# Fitting a minibinder to a bacterial cyclophilin-like protein

How can one small protein satisfy a surface that is both greasy and polar? This site on a bacterial cyclophilin TM1367-like domain-containing protein mixes aromatic rings, valines and a proline with charged side chains and exposed backbone. Covering nonpolar groups is generally favorable, but polar groups that lose their water need new partners.

Target sequence: MPTTVIIKTGALIIPAELNDSLSAKKLRTLLPLELSMSRWGDEYYGDCGIDVELSQEAREVMEVGELAVWPAGKALCIFFGPTPVSSGIEPRAVSPVNPVGKLTGHYDVMKKLGSSVHVRIEISK

Starting sequence of the 64-residue binder: MRERFRARIRYKGEPGWLELERDDEGYRQIIYDADGNELMRQELSESIYEHFLRAFKERRRREQ

Backbone model:
């Protein structure tokens, strides 16, 4: 069953849905979560302490708005456009990541944010 | 002692390169445009540096 969450940074509130993967379920157990995230092209990533293995669903090529977990960095990733390793307009992780969900709106505003952000993620009612 | 690794990238659709660097003061990633101007830099933990480095080395091996 998908989990609806909100991602708060500064004045922005961005809705998202987590999927039913094992990585997404593990991420849910960490909510509410606060973390600093670093910009990497049109991606933010940040150490959240999650401990998961690379999943069978892991990929490098992502969809715009996709959330993922990067097991190597124990990190949550949010993709909203091309990254330094993209070959075109597609979001692309530097190494395989486990998809955990998608933003359900407002991802264009993330392109205007700076080199780092502080993020709070919580379950929405 | 300074160690550096460089890789070609695209940054906002334009060619450039990325440098992973470590020395006595820490670990960092720096992105340059094609003219050598610095576009972005980011301090890294040792763990994140090592993972970026491994990923870029693996990507280089797959290119041909």
């Amino acid at each position: 069953m998908p989990t609806t969450v909100i991602i708060k940074t500064g004045a922005l509130i961005i809705p998202a849905e987590l999927n039913d993967s094992l990585s997404a379920k593990k991420l849910r157990t960490l909510l509410p979560l606060e973390l600093s995230m670093s910009r990497w092209g049109d991606e933010y990533y940040g150490d959240c302490g999650i401990d998961v293995e690379l999943s069978q669903e892991a990929r490098e090529v992502m969809e715009v708005g996709e959330l993922a977990v990067w097991p190597a960095g124990k990190a949550l990733c949010i993709f909203f456009g091309p990254t330094p390793v993209s070959s075109g307009i597609e979001p692309r992780a530097v190494s395989p990541v486990n998809p955990v969900g998608k933003l359900t709106g407002h991802y264009d505003v993330m392109k205007k944010l700076g080199s780092s952000v502080h993020v709070r993620i919580e379950i929405s009612k | 002692m300074r160690e550096r690794f460089r890789a070609r990238i695209r940054y906002k659709g334009e060619p450039g390169w990325l440098e992973l660097e470590r020395d006595d003061e820490g670990y960092r990633q720096i992105i340059y445009d094609a003219d050598g101007n610095e576009l972005m830099r980011q301090e890294l933990s040792e763990s994140i540096y090592e993972h970026f480095l491994r990923a870029f080395k693996e990507r280089r091996r797959r290119e041909q």

All structures and outcomes here are computed, and none comes from experiment. Each round mutates the current lead, initially the starting design, and only a predicted improvement is carried forward.

## Round 1: Arg10Glu, Tyr11His, Gln29Lys and Met40Arg

Binder Arg10 forms a backbone hydrogen bond with target Pro84, which binder Tyr11 grazes. Binder Gln29 lies against and hydrogen-bonds to target Trp40, which binder Met40 just reaches. What happens when all four change?

Result: The variant is predicted to bind far worse. Glu10 keeps the backbone bond, Lys29 meets target Arg39, Trp40 and Tyr45, and binder Arg40 lies against target Arg39 and Ser115. Binder Gln42 loses its bond to target Tyr45. Crowded positive charge may contribute, but no mutation can be singled out.

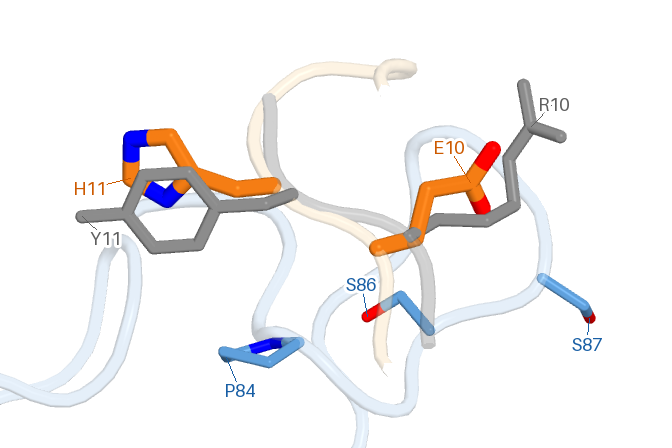
Arg10Glu and Tyr11His near target Pro84, Ser86 and Ser87, with old side chains gray, new ones orange and target residues blue. In every panel, a dashed line is a polar contact in that particular model; the text follows the consensus of the predictions, so the two can differ.

## Round 2: Glu43Lys

Binder Glu43, on strand 4, makes no lasting contact with the target. Does reversing its charge matter?

Result: The mutation is predicted to be neutral. Lys43 also stays clear of the target, which probably explains why.

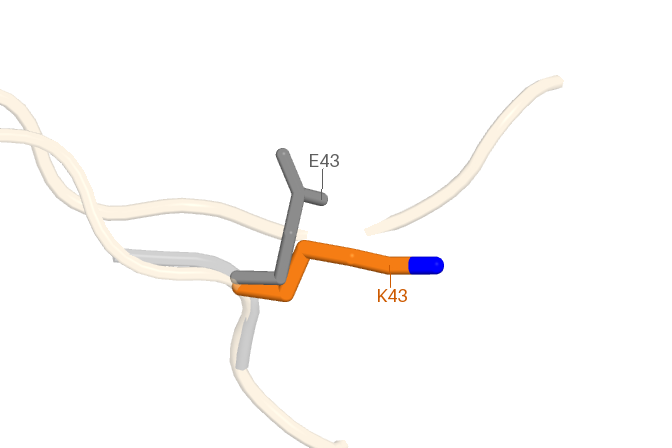
Glu43Lys, with no target residue near enough to draw.

## Round 3: Ile31Phe

On strand 3, binder Ile31 rests against target Pro84. How does an aromatic ring fare here?

Result: Ile31Phe is predicted to strengthen binding and joins the current lead. Phe31 still meets Pro84, while binder Leu18 replaces Gln29 in packing against target Trp40. A side chain without isoleucine's branch next to the backbone may fit this space more easily.

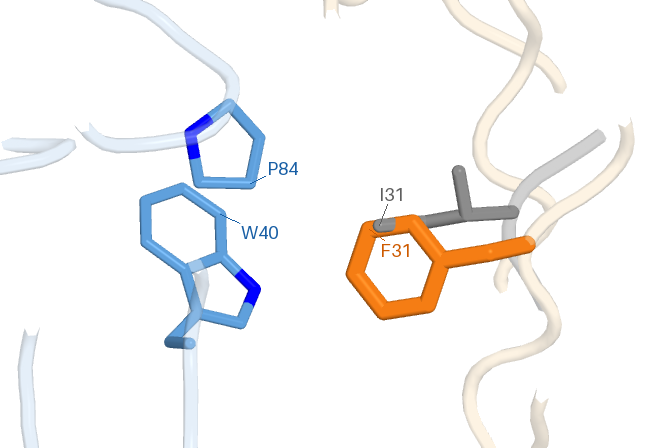
Ile31Phe beside target Trp40 and Pro84.

## Round 4: Phe52Leu

Phe52, on the binder's helix, sits among target Trp40, Tyr45, Trp70 and Val94. What does a smaller nonpolar side chain do?

Result: This is a far poorer predicted binder. Leu52 reaches Trp70 and Val94 but loses Trp40 and Tyr45, suggesting that it takes a broad ring to span the cluster.

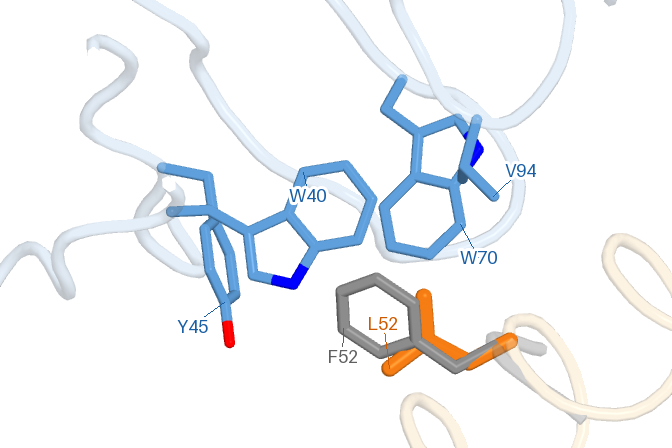
Phe52Leu among target Trp40, Tyr45, Trp70 and Val94.

## Round 5: Phe31Arg

Binder Phe31 leans on target Pro84. What if it becomes long and charged?

Result: Predicted binding is about the same, so Phe31 stays. Arg31 has no stable target partner and binder Arg10 loses its backbone bond, but binder Tyr11 gains hydrogen bonds to the backbone of target Asp42 and Pro82. These changes may offset each other.

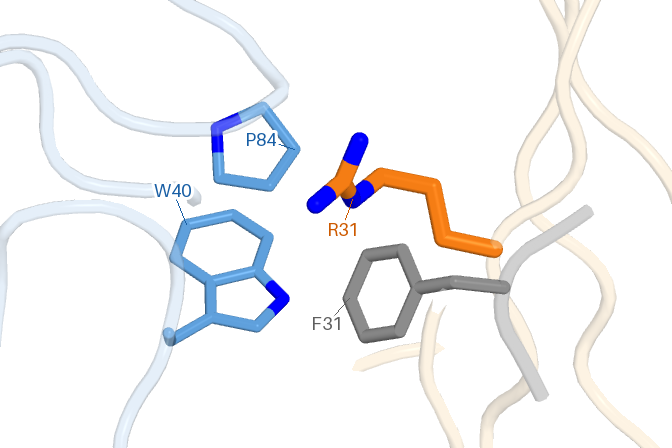
Phe31Arg near target Trp40 and Pro84.

## Round 6: Leu44Ala

Leu44, in a binder loop, brushes target Tyr45. What follows from trimming it?

Result: The variant is predicted to bind about as well and is not kept. Ala44 no longer reaches Tyr45, so that contact probably contributes little.

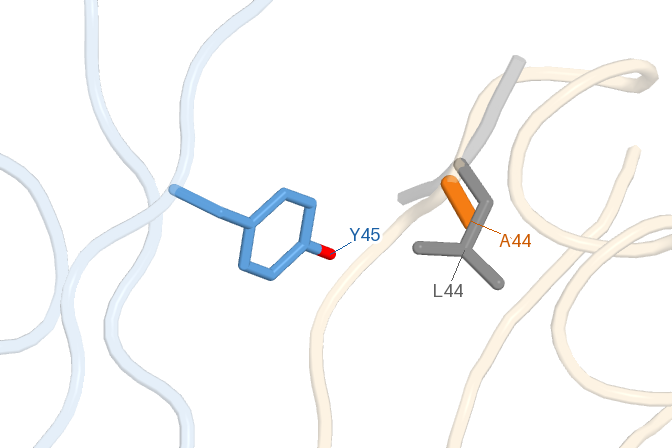
Leu44Ala beside target Tyr45.

## Round 7: Gln29Asp

From strand 3, binder Gln29 hydrogen-bonds to target Trp40. How does a shorter, acidic residue compare?

Result: Gln29Asp is predicted to be strongly deleterious. Asp29 loses the bond and only grazes Trp40. It is probably too short, and its charge may be costly near the rings.

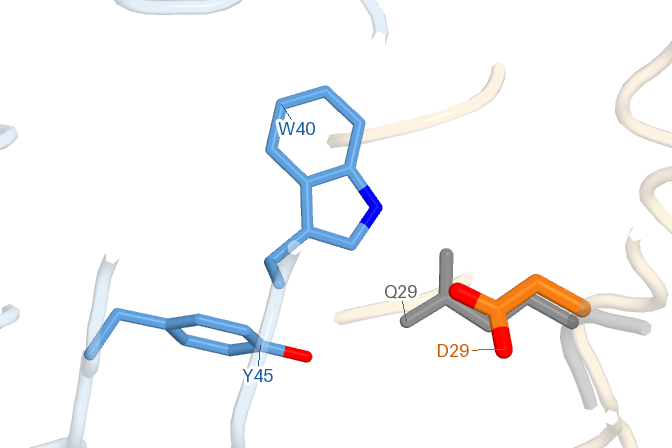
Gln29Asp near target Trp40 and Tyr45.

## Round 8: Arg59Tyr

Arg59, on the binder's helix, forms a salt bridge with target Glu60. It also touches the target's Val85, hydrogen-bonds to its Val94 backbone and sits near its like-charged Arg92. What does an uncharged ring change?

Result: The mutation is predicted to weaken binding greatly. Tyr59 lies against Val85 and Val94 but makes neither polar interaction. That loss apparently outweighs any relief from repulsion.

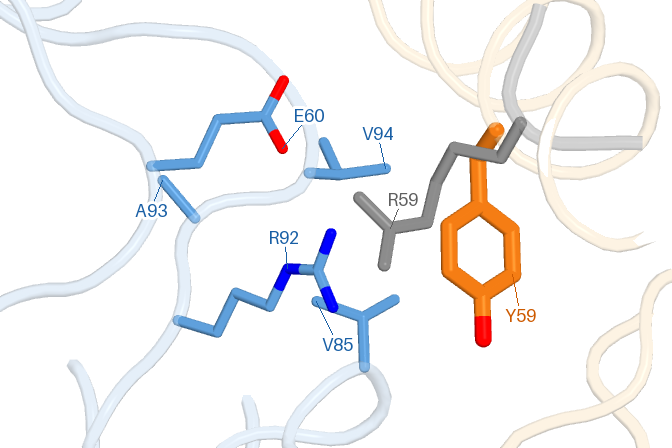
Arg59Tyr with target Glu60, Val85, Arg92 and Val94.

## Round 9: Arg62Tyr

A helical turn further on, binder Arg62 also pairs with target Glu60. How does tyrosine fare there?

Result: The design is predicted to bind worse. Tyr62 finds no lasting partner, and binder Arg59 loses its bond to target Val94. The missing salt bridge is a likely cause.

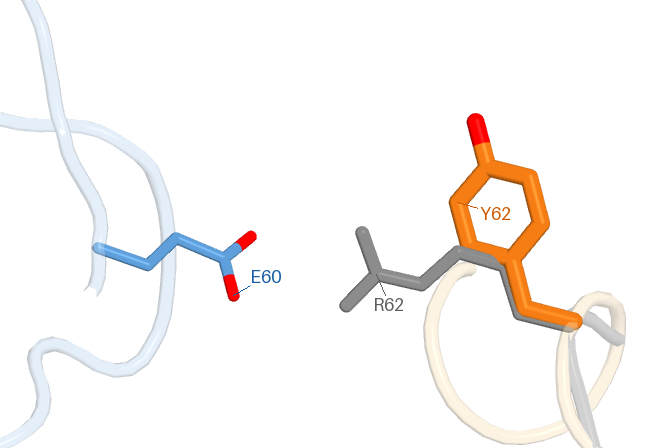
Arg62Tyr near target Glu60.

## Round 10: Arg62Phe

The current lead still pairs its Arg62 with target Glu60. What about a ring with no hydroxyl?

Result: Arg62Phe is also predicted to be deleterious. Phe62 fails to engage the target, yet binder Arg59 keeps its bond, which points to the lost salt bridge as the shared cause.

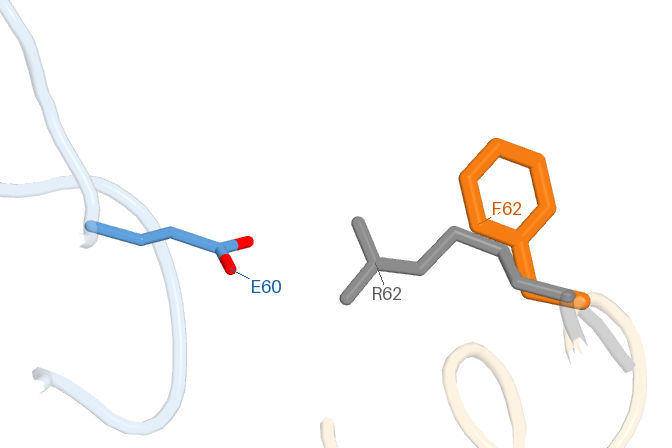
Arg62Phe near target Glu60.

## Round 11: Phe31Leu, Leu44Met, Phe52Tyr and Phe56Ile

Binder Phe31 meets target Pro84, and binder Leu44 brushes target Tyr45. On the binder's helix, Phe52 spans the aromatic cluster and Phe56 covers target Trp40, Val85 and Val94. How do four fairly conservative mutations add up?

Result: Together they are predicted to weaken binding. Leu31, Met44 and Tyr52 keep their predecessors' partners, but Ile56 retains only Val94, and binder Arg10 and Arg59 lose their bonds to the target backbone. Thinner cover over Trp40 is one possible cause, though nothing isolates it.

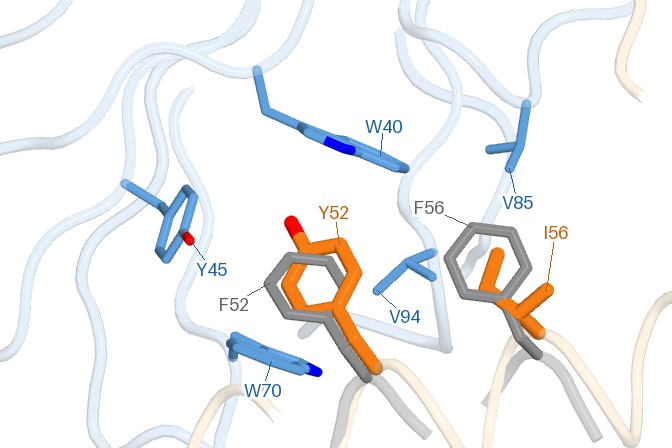
Phe52Tyr and Phe56Ile among target Trp40, Tyr45, Trp70, Val85 and Val94.

## Round 12: Phe31Val

Binder Phe31 rests on target Pro84. What does a small, branched residue do in its place?

Result: Valine gives a poorer predicted binder. Val31 loses Pro84 and, unlike arginine, brings no new contacts elsewhere that might compensate.

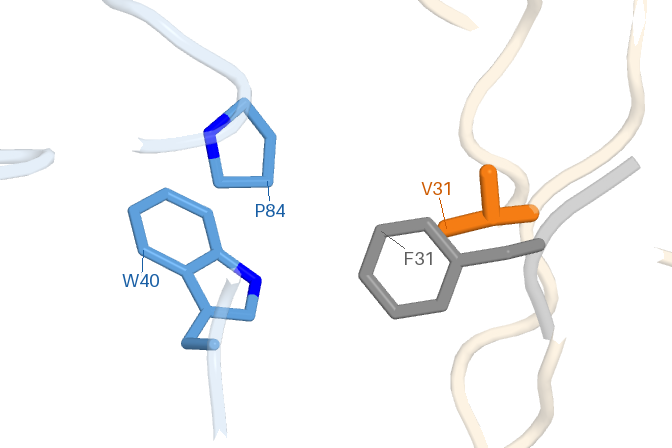
Phe31Val near target Trp40 and Pro84.

## Round 13: His51Gly

His51, on the binder's helix, contacts target Trp70 and Ala72 and hydrogen-bonds to the latter's backbone. What happens without its side chain?

Result: His51Gly is predicted to be beneficial and enters the current lead. Gly51 only skims the target, but new hydrogen bonds link binder Gln29 to target Tyr45 and binder Ser45 to target Asp47. Binder Phe31 also reaches target Trp40. Removing bulk may let the surfaces settle together, outweighing glycine's usual cost in a helix.

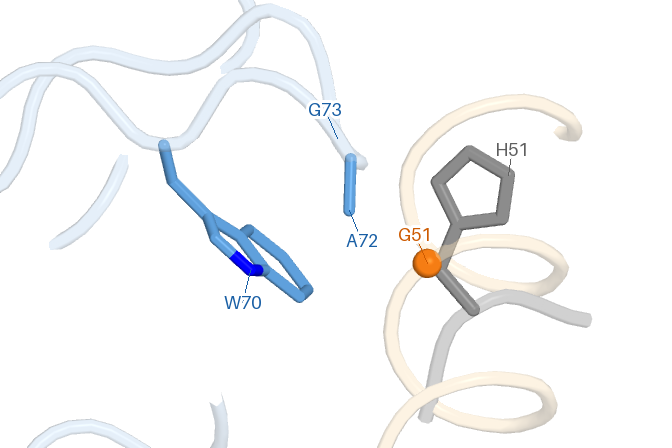
His51Gly beside target Trp70, Ala72 and Gly73.

## Round 14: Phe31Leu, Ser45His, Gly51Val and Arg54Val

Binder Phe31 touches target Trp40 and Pro84, binder Ser45 bonds to target Asp47, and binder Gly51 and Arg54 skim target Ala72. What is the effect of replacing all four?

Result: The combination is predicted to bind worse. Val51 contacts target Trp70 and Ala72, but Leu31 only grazes Pro84, His45 loses Asp47, and binder Ser47 loses its bonds to target Asp47 and Gly73. Renewed bulk at binder position 51 could contribute, as could the loss of Ser45.

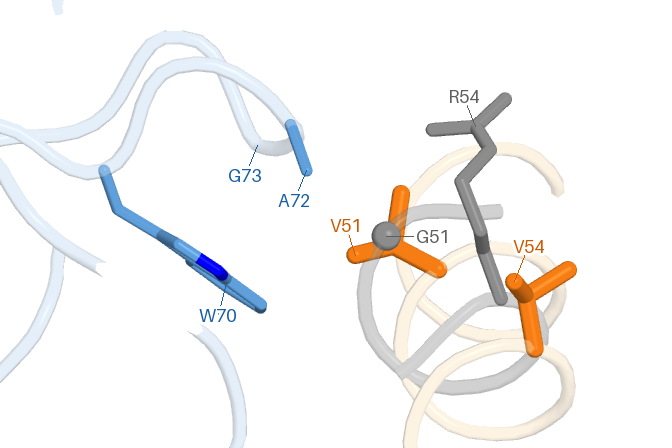
Gly51Val and Arg54Val near target Trp70, Ala72 and Gly73.

## Round 15: Arg54Ala

From the helix, binder Arg54 just reaches target Ala72. Does shortening it make a difference?

Result: Predicted binding hardly changes, and Arg54 stays. Ala54 is out of contact, and the arginine's glancing touch probably adds little.

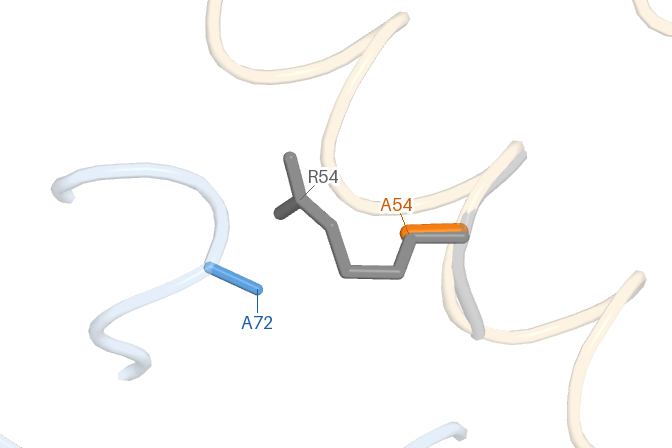
Arg54Ala near target Ala72.

## Round 16: Ile9Val, Gly16Ala, Leu18Ala and Glu21Ser

Binder Ile9, on strand 1, touches target Pro84. On binder strand 2, Leu18 touches target Trp40, while Gly16 and Glu21 have no regular target partners. How does this set fare?

Result: The variant is predicted to bind better and becomes the current lead with all four mutations. Val9 keeps Pro84, Ala18 gives up Trp40, and binder Gln42 settles against target Tyr45 as binder Gln29 loses its bond there. These contacts do not clearly explain the gain or show which mutation is responsible.

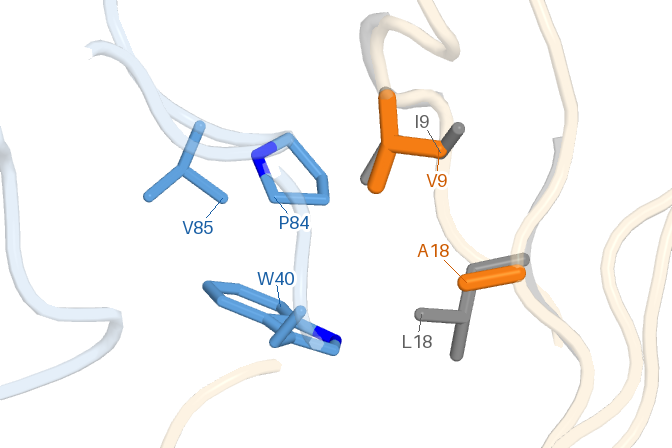
Ile9Val and Leu18Ala with target Trp40, Pro84 and Val85.

## Round 17: Gln42Tyr, Ile48Gln, Phe52His and Ala55Gln

Binder Gln42 hydrogen-bonds to the target's Tyr45 and Arg39 backbone. On the binder's helix, Ile48 touches target Tyr45, Asp47, Trp70 and Gly73, Phe52 spans the aromatic cluster, and Ala55 meets target Val94. What comes of a more polar helix face and a ring on strand 4?

Result: The set is predicted to be strongly deleterious. The binder shifts, and its Val9 and Arg10 let go of target Pro84. Gln48 and His52 hydrogen-bond to target Ser38 and Tyr45, respectively, but cover less of the cluster, while Tyr42 trades hydrogen bonds for contact with target Trp40 and Pro84. The new interactions probably cannot repay the combined losses.

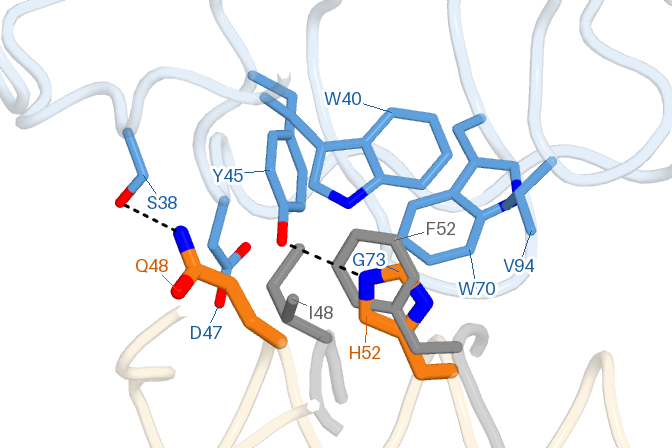
Phe52His and Ile48Gln among target Ser38, Trp40, Tyr45, Asp47, Trp70 and Val94.

## Round 18: Phe31Leu

Binder Phe31 lies against target Trp40 and Pro84. What does leucine do as a lone mutation?

Result: It is predicted to be neutral, and Phe31 stays. Leu31 only brushes Pro84, so the ring's contacts appear dispensable in this design.

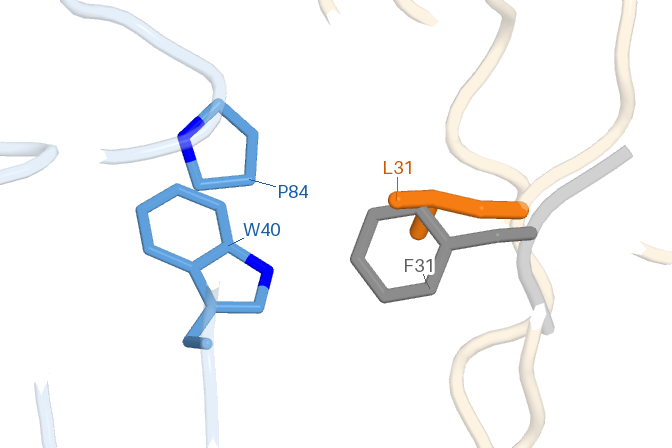
Phe31Leu beside target Trp40 and Pro84.

## The final design

The overall best is the lead from round 16, carrying Ile9Val, Gly16Ala, Leu18Ala, Glu21Ser, Ile31Phe and His51Gly. It is predicted to bind far better than the start, and its interface is modelled with confidence.

Final sequence: MRERFRARVRYKGEPAWAELSRDDEGYRQIFYDADGNELMRQELSESIYEGFLRAFKERRRREQ

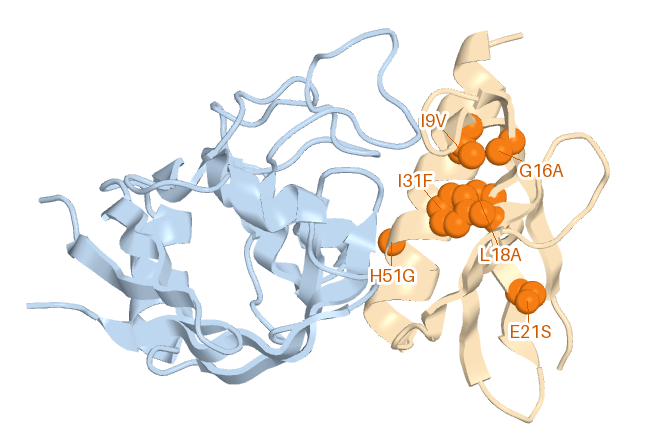
The final complex, with the target pale blue, the binder pale orange and side chains that differ from the start as orange spheres.

## What this target wants from a binder

The predictions favor a nonpolar helix face over target Trp40, Tyr45, Trp70 and Val94. Binder Phe52 supplies the central ring, flanked by Ile48, Ala55 and Phe56, although those three are tested only in combinations.

Around that core, they favor polar side chains with enough reach: binder Gln29 for target Trp40, and binder Arg59 and Arg62 for target Glu60. The binder's Gln42, Ser45, Ser47 and Arg10 backbone add hydrogen bonds whose separate worth is untested.

At binder position 51, glycine is preferred to histidine despite touching less. At position 31, phenylalanine, leucine and arginine fare similarly, while beta-branched isoleucine and valine fare worse. Positions 43, 44 and 54 tolerate the single mutations tried.

The predictions argue against shrinking the binder's central ring to leucine, making its helix face broadly polar, putting aspartate at position 29, or exchanging either salt-bridging arginine for an aromatic residue.